Researcher: The design is a nanobody against a nuclear transport factor 2 family protein from Kribbella.

The target sequence is: MTATETLLELEDQLWRANREGDGSFYAHWLREDALAVSKYGIIDKAAAVPGIQANHSPYLRTPRTDEKVIIVDENTAVITYRVEVTVLLDGQEAQFPSYASTVWNNTSGDWRVVFHQQTAL

The starting binder is: QVQLVESGGGLVQPGGSLRLSCAASGFPFSVFRMNWVRQPPGKGLEWVSGIGWNGSAKVYADSVEGRFTIIRDNDKKMVYLQMTSLKTEDTAVYYCAKDSSNFLGAEGLIFSHEGQGTQVTVSS

The predicted pose of the binder on its target:
Amino acid sequence: MTATETLLELEDQLWRANREGDGSFYAHWLREDALAVSKYGIIDKAAAVPGIQANHSPYLRTPRTDEKVIIVDENTAVITYRVEVTVLLDGQEAQFPSYASTVWNNTSGDWRVVFHQQTAL
Amino acid sequence: QVQLVESGGGLVQPGGSLRLSCAASGFPFSVFRMNWVRQPPGKGLEWVSGIGWNGSAKVYADSVEGRFTIIRDNDKKMVYLQMTSLKTEDTAVYYCAKDSSNFLGAEGLIFSHEGQGTQVTVSS
Repeated sequence: MTATETLLELEDQLWRANREGDGSFYAHWLREDALAVSKYGIIDKAAAVPGIQANHSPYLRTPRTDEKVIIVDENTAVITYRVEVTVLLDGQEAQFPSYASTVWNNTSGDWRVVFHQQTAL
Repeated sequence: QVQLVESGGGLVQPGGSLRLSCAASGFPFSVFRMNWVRQPPGKGLEWVSGIGWNGSAKVYADSVEGRFTIIRDNDKKMVYLQMTSLKTEDTAVYYCAKDSSNFLGAEGLIFSHEGQGTQVTVSS
């Protein structure tokens, strides 16, 4: 598989792990210094793994479109896409679209996430 | 099971102060963002304030900024809303809410509340 194909599969697994509360996937595939940024601040790996495992308000569906992979160099890549997140709020589905970016790096030997951020639409 | 129990509401005159409390249990509190939302009489829910995991990132709706302060205590699993300079338009049932966001969190999510809320009434 090409690096691009591998990274797209890994990105899909990040979103699957999110939907299913698979904290073990996050424990392995987030680099130890991984950060995600939002208007409420920064979440690190120590918070992210138990947060996903709790899964109290799971994402029901997370379709992605317009995926692009930027190979920065042999060790670093950026994946960008549009994602539409569906959640259940008070018994009704609500949808939240955004553009997203994830930075992957393999200097530890395996591709792992170092950064994620979304811009709400 | 997730439980959020609000308290500290009451009747207060305009210009007054109240401190709302929210006791949380049934989830790993310290890794979730927490919010206050309110429901004015005859209206839908509106977001009031949010606080990040470690308590340093605090966000407020424009209508309450400068008057309300959100605080969390991760050891006690508590969220507070210190309200000052209260106005009649602050009259509402106040709920605390667990944010559904995570490492892949979408901004702008609408929050679900879990408790019965606490009534704040501001009138002369």

Numbering runs sequentially along each chain, with no antibody scheme. How does the binder sit?

Modeller: Its long third loop places Phe103 among target residues including Tyr26, Leu30, Leu35 and Val113, and Leu104 against target Leu14 and Trp15. Binder Glu107 meets target Ser38 and Lys39, while binder Trp53 lies along target Gly41 to Ile43. Every structure and outcome here is computed, with no measurement behind it.

Researcher: Is Ile110Leu likely to hurt the interaction?

Modeller: No, predicted binding stays about the same, so the starting design remains the parent, the one to beat. Ile110 rests on target Phe96. Leucine is similarly hydrophobic, but the mutant has no reliable pose to show whether that contact survives.

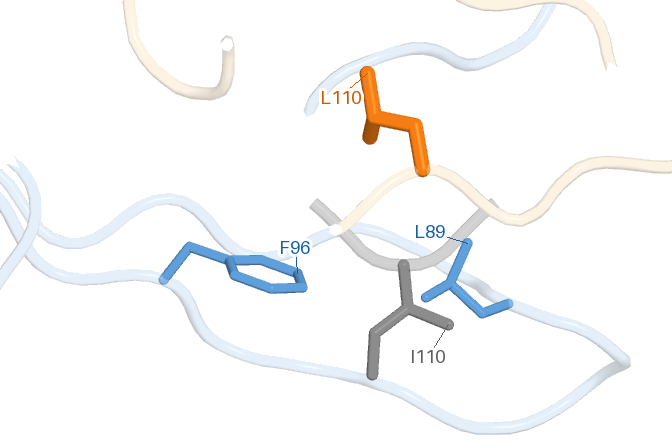
Ile110Leu overlaid on the parent's pose, with the old side chain gray, the new one orange, and target Leu89 and Phe96 blue. Throughout, dashed lines are the polar contacts of just the one model drawn; the text follows the consensus of the predictions, so the two can differ.

Researcher: Does Ala57Glu improve or worsen binding?

Modeller: Neither; it is predicted to be neutral and is not kept. Alanine's packing on target Tyr40 gives way to a hydrogen bond with the backbone of target Ile42. Binder Arg33 also switches hydrogen-bond partners, so gains and losses may cancel.

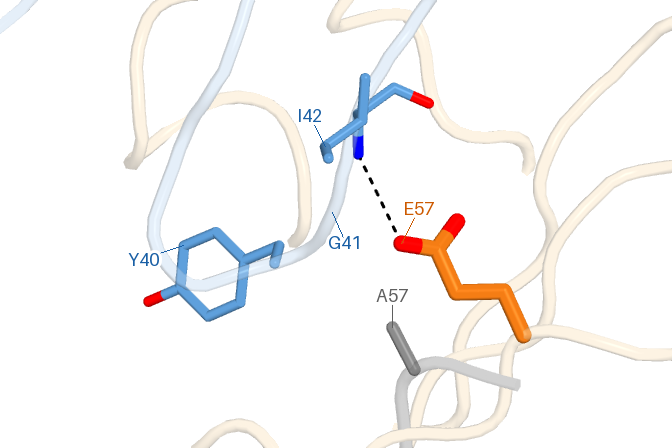
Ala57Glu beside target Tyr40, Gly41 and Ile42.

Researcher: Does the Lys98Tyr mutant lose affinity?

Modeller: No, predicted affinity is preserved, and the parent stays. Both side chains lie against target His56, suggesting that this contact does not need lysine's charge.

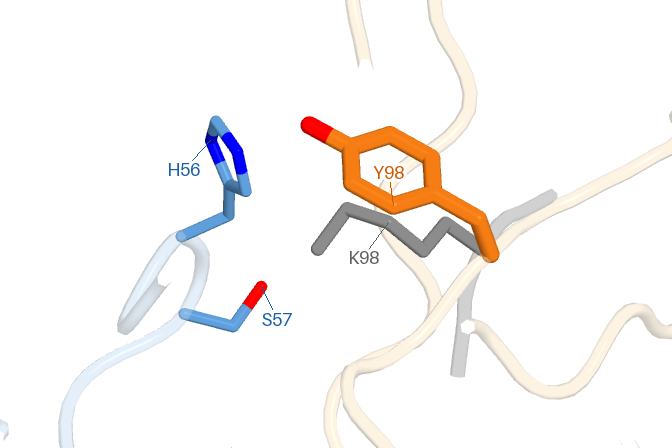
Lys98Tyr with target His56 and Ser57.

Researcher: For Glu107Leu, which way does any change in binding go?

Modeller: Downward in the prediction, so glutamate stays. It sits against target Ser38 and Lys39 and hydrogen-bonds to the Lys39 backbone. The mutant's placement is uncertain, but leucine's side chain cannot make that bond, which may explain the loss.

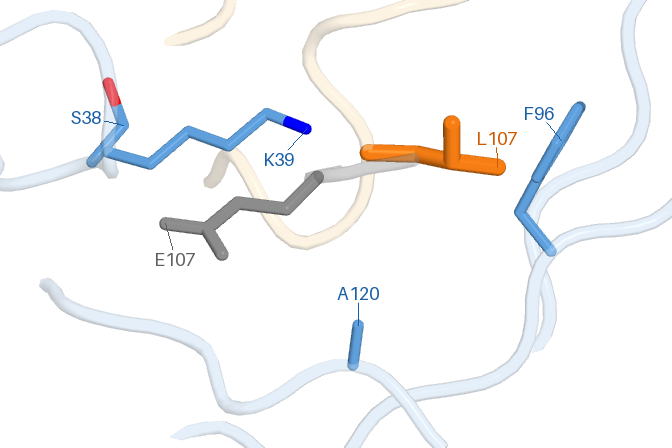
Glu107Leu overlaid on the parent's pose, near target Ser38, Lys39, Phe96 and Ala120.

Researcher: True or false: with Phe27Ser, the binder no longer binds as well as the parent.

Modeller: False; it is expected to bind about as well, and the parent is unchanged. Phe27 only grazes target His56, so its ring probably contributes little, though where the serine sits is unresolved.

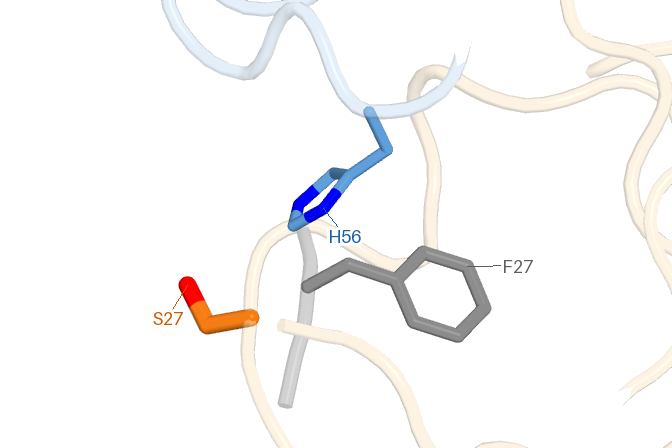
Phe27Ser overlaid on the parent's pose, near target His56.

Researcher: Does Phe103Asn strengthen binding?

Modeller: No, modelled binding weakens, and the mutation is dropped. Phe103 occupies a largely hydrophobic pocket that includes target Leu30, Ala36, Ala48 and Val113. The mutant cannot be placed with confidence, but a smaller, polar amide would plausibly fill that space poorly.

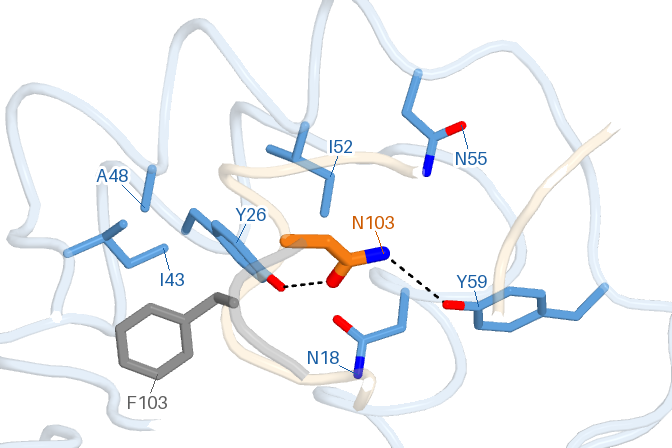
Phe103Asn with target residues including Tyr26, Ile43, Ala48 and Ile52.

Researcher: Is Trp53Tyr likely to hurt the interaction?

Modeller: No, it is predicted to help, and this mutant becomes the parent. Tryptophan lies along target Gly41, Ile42 and Ile43, whereas tyrosine meets target Asp44 and Ala47 and hydrogen-bonds to Asp44. A ring tipped with a hydroxyl may suit that acidic neighbour. Binder Glu107 and Ile110 also gain contact with target Tyr40, while binder Ala57 loses it.

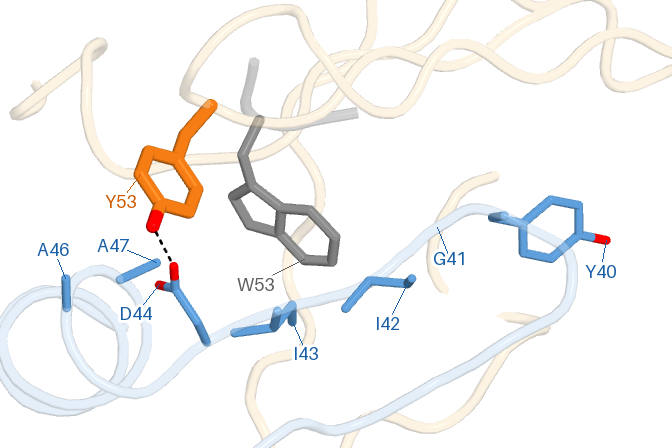
Trp53Tyr with target Gly41, Ile42, Ile43, Asp44 and Ala47.

Researcher: Does Phe103Asp improve or worsen binding?

Modeller: It worsens predicted binding greatly, so phenylalanine stays. No dependable pose emerges, but the likely cost is twofold: the ring's packing disappears, and a charged carboxylate would have to shed water to enter a greasy pocket.

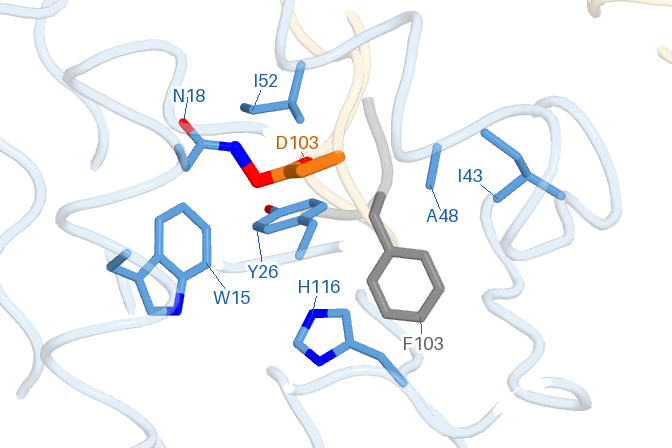
Phe103Asp with target residues including Trp15, Tyr26, Ala48 and His116.

Researcher: Does the Gly105Ala mutant lose affinity?

Modeller: No, computed affinity holds, and the parent stays. Like glycine, alanine only brushes target Tyr59 and Gln118. There seems to be room for a methyl group but little for it to do.

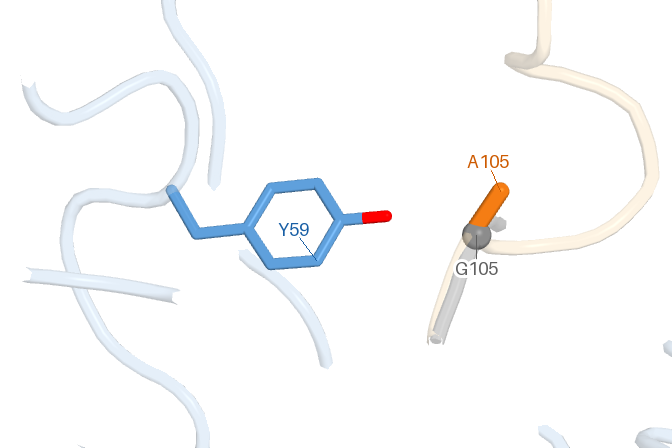
Gly105Ala beside target Tyr59.

Researcher: For Gly108Phe, which way does any change in binding go?

Modeller: Upward: predicted binding improves, and the mutation joins Tyr53 in the parent. Glycine hardly reaches target Phe96, whereas phenylalanine packs against target Val85, Phe96, Pro97 and Ser98. Covering this mostly nonpolar strand surface probably drives the gain. Nearby backbone hydrogen bonds shift too: binder Ala106 gains one to target Ser38, and binder Leu104 loses one to target Gln118.

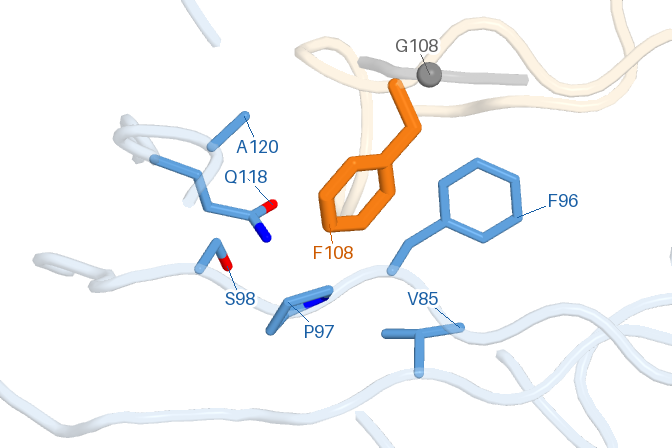
Gly108Phe with target Val85, Phe96, Pro97 and Ser98.

Researcher: True or false: with Asn102Val, the binder no longer binds as well as the parent.

Modeller: True, it is predicted to bind less well and is set aside. Both residues touch target Ile52, but only asparagine hydrogen-bonds to target Asn18. Losing that polar link is a plausible cause.

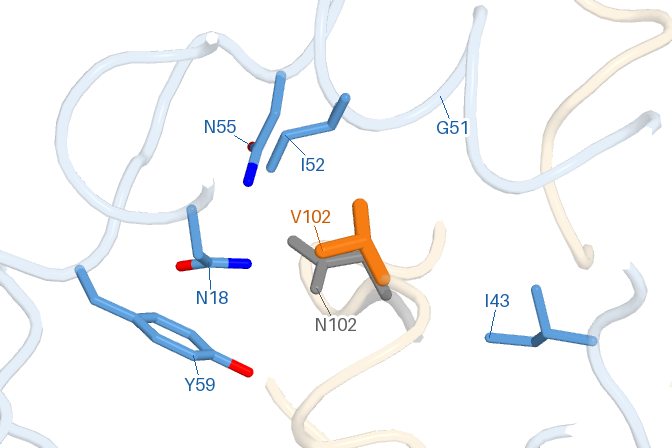
Asn102Val with target residues including Asn18, Ile52 and Asn55.

Researcher: Does Gly105Ser strengthen binding?

Modeller: Yes, modelled binding strengthens, and serine is carried forward. In the parent, Gly105 makes a backbone hydrogen bond to target Gln118. Serine instead lies against target Tyr59 and hydrogen-bonds to it. Binder Ser100 gains a backbone bond to that tyrosine, while binder Leu104 moves its own from Tyr59 to Gln118. Alanine's neutral result, albeit in an earlier parent, suggests that the hydroxyl matters.

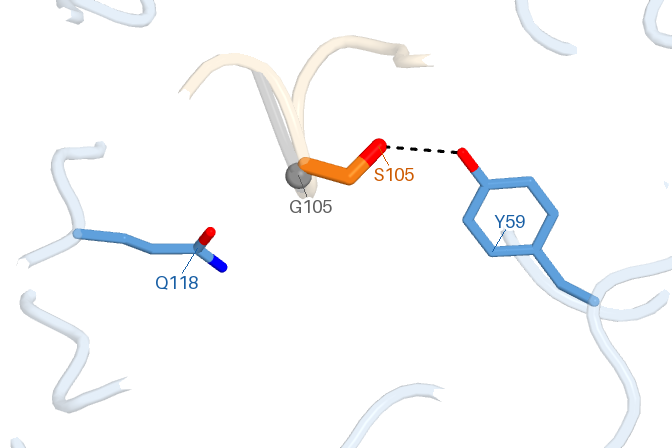
Gly105Ser with target Tyr59 and Gln118.

Researcher: Is Ser100Arg likely to hurt the interaction?

Modeller: Yes, the predicted loss is large, so serine stays. Ser100 makes backbone hydrogen bonds to target Asn55 and Tyr59, plus a hydrogen bond to target Ser57. Arginine lies along target Ser57, Pro58 and Tyr59 but bonds only to the Ser57 backbone, and binder Ser105 loses its bond to Tyr59. The added bulk appears to disrupt a close-fitting polar network.

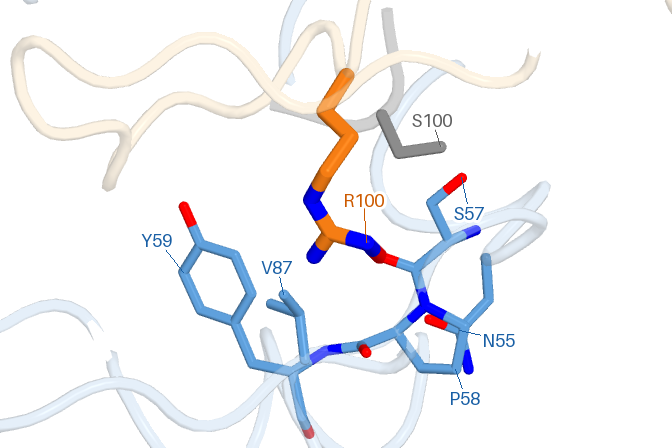
Ser100Arg with target Asn55, Ser57, Pro58 and Tyr59.

Researcher: Does Ser105Lys improve or worsen binding?

Modeller: It sharply worsens predicted binding and is dropped. Serine's packing and hydrogen bond with target Tyr59 give way to glancing contacts with target Tyr40, Ile43, Tyr59 and Gln118. Binder Ser100 also loses its bonds to target Ser57 and Tyr59. A long, charged chain seems ill suited to a spot that accepts glycine, alanine and serine.

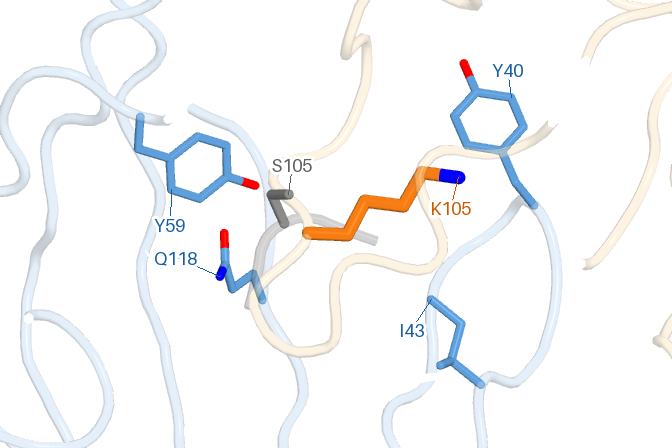
Ser105Lys with target Tyr40, Ile43, Tyr59 and Gln118.

Researcher: Does the Gly52Ser mutant lose affinity?

Modeller: No, it gains predicted affinity and becomes the parent. Glycine has no consistent target contact, serine only skims target Tyr40, and binder Leu104 loses its contact with target Tyr26. These contacts do not explain the gain.

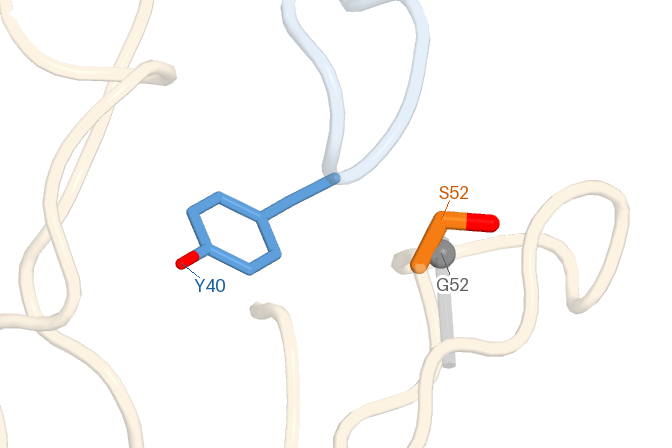
Gly52Ser near target Tyr40.

Researcher: For Glu107Leu in this parent, which way does any change in binding go?

Modeller: Steeply downward in the prediction, so glutamate stays. Here it touches target Ser38, Lys39, Gln118 and Ala120 and hydrogen-bonds to the Lys39 backbone. Leucine keeps only the Ala120 contact, and binder Ala106 loses its backbone bond to target Ser38 and its packing on target Ile43. Glutamate may therefore hold this stretch of the loop in place.

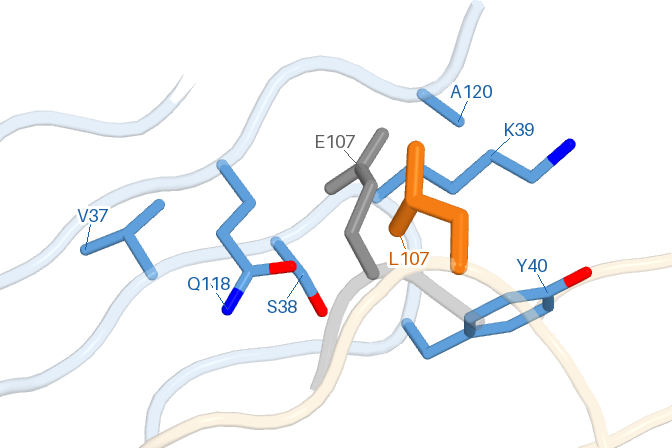
Glu107Leu with target Ser38, Lys39, Gln118 and Ala120.

Researcher: Which design ranks highest overall?

Modeller: The one combining Gly52Ser, Trp53Tyr, Gly105Ser and Gly108Phe. It is predicted to bind far better than the start, and its interface is modelled with confidence.

Its sequence is: QVQLVESGGGLVQPGGSLRLSCAASGFPFSVFRMNWVRQPPGKGLEWVSGISYNGSAKVYADSVEGRFTIIRDNDKKMVYLQMTSLKTEDTAVYYCAKDSSNFLSAEFLIFSHEGQGTQVTVSS

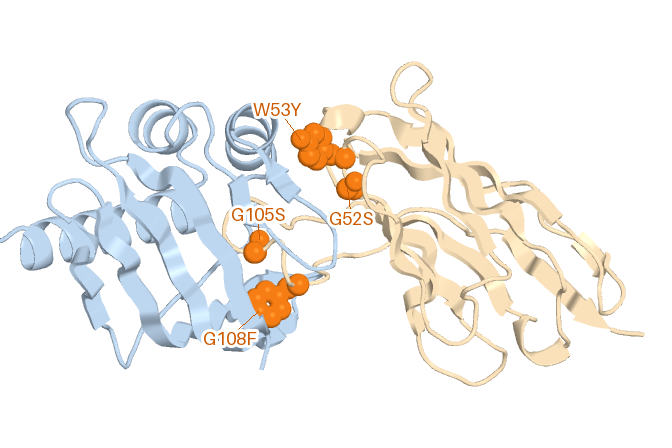
The whole final complex, with the target pale blue, the binder pale orange, and side chains that differ from the start as orange spheres.

Researcher: What does this target want from a binder?

Modeller: The predictions favor a third loop with hydrophobic anchors: Phe103 in the pocket around target Leu30 and Val113, and Phe108 against target Phe96 and Pro97. Binder Leu104 also packs on target Leu14 and Trp15, though no mutant tests it.

Around these anchors, they favor specific polar links: Ser100 and Ser105 bonding to target Tyr59, and Glu107 bonding to the backbone of target Lys39. Asparagine is preferred to valine at binder position 102, although its bond to target Asn18 is not seen in the final model. Outside that loop, they favor Tyr53 facing target Asp44 and, for unclear reasons, binder Ser52.

The substitutions tried at binder positions 27, 57, 98 and 110 make little difference. The predictions argue against small polar or charged residues at 103, long charged ones at 100 or 105, and a hydrophobic replacement such as leucine at 107.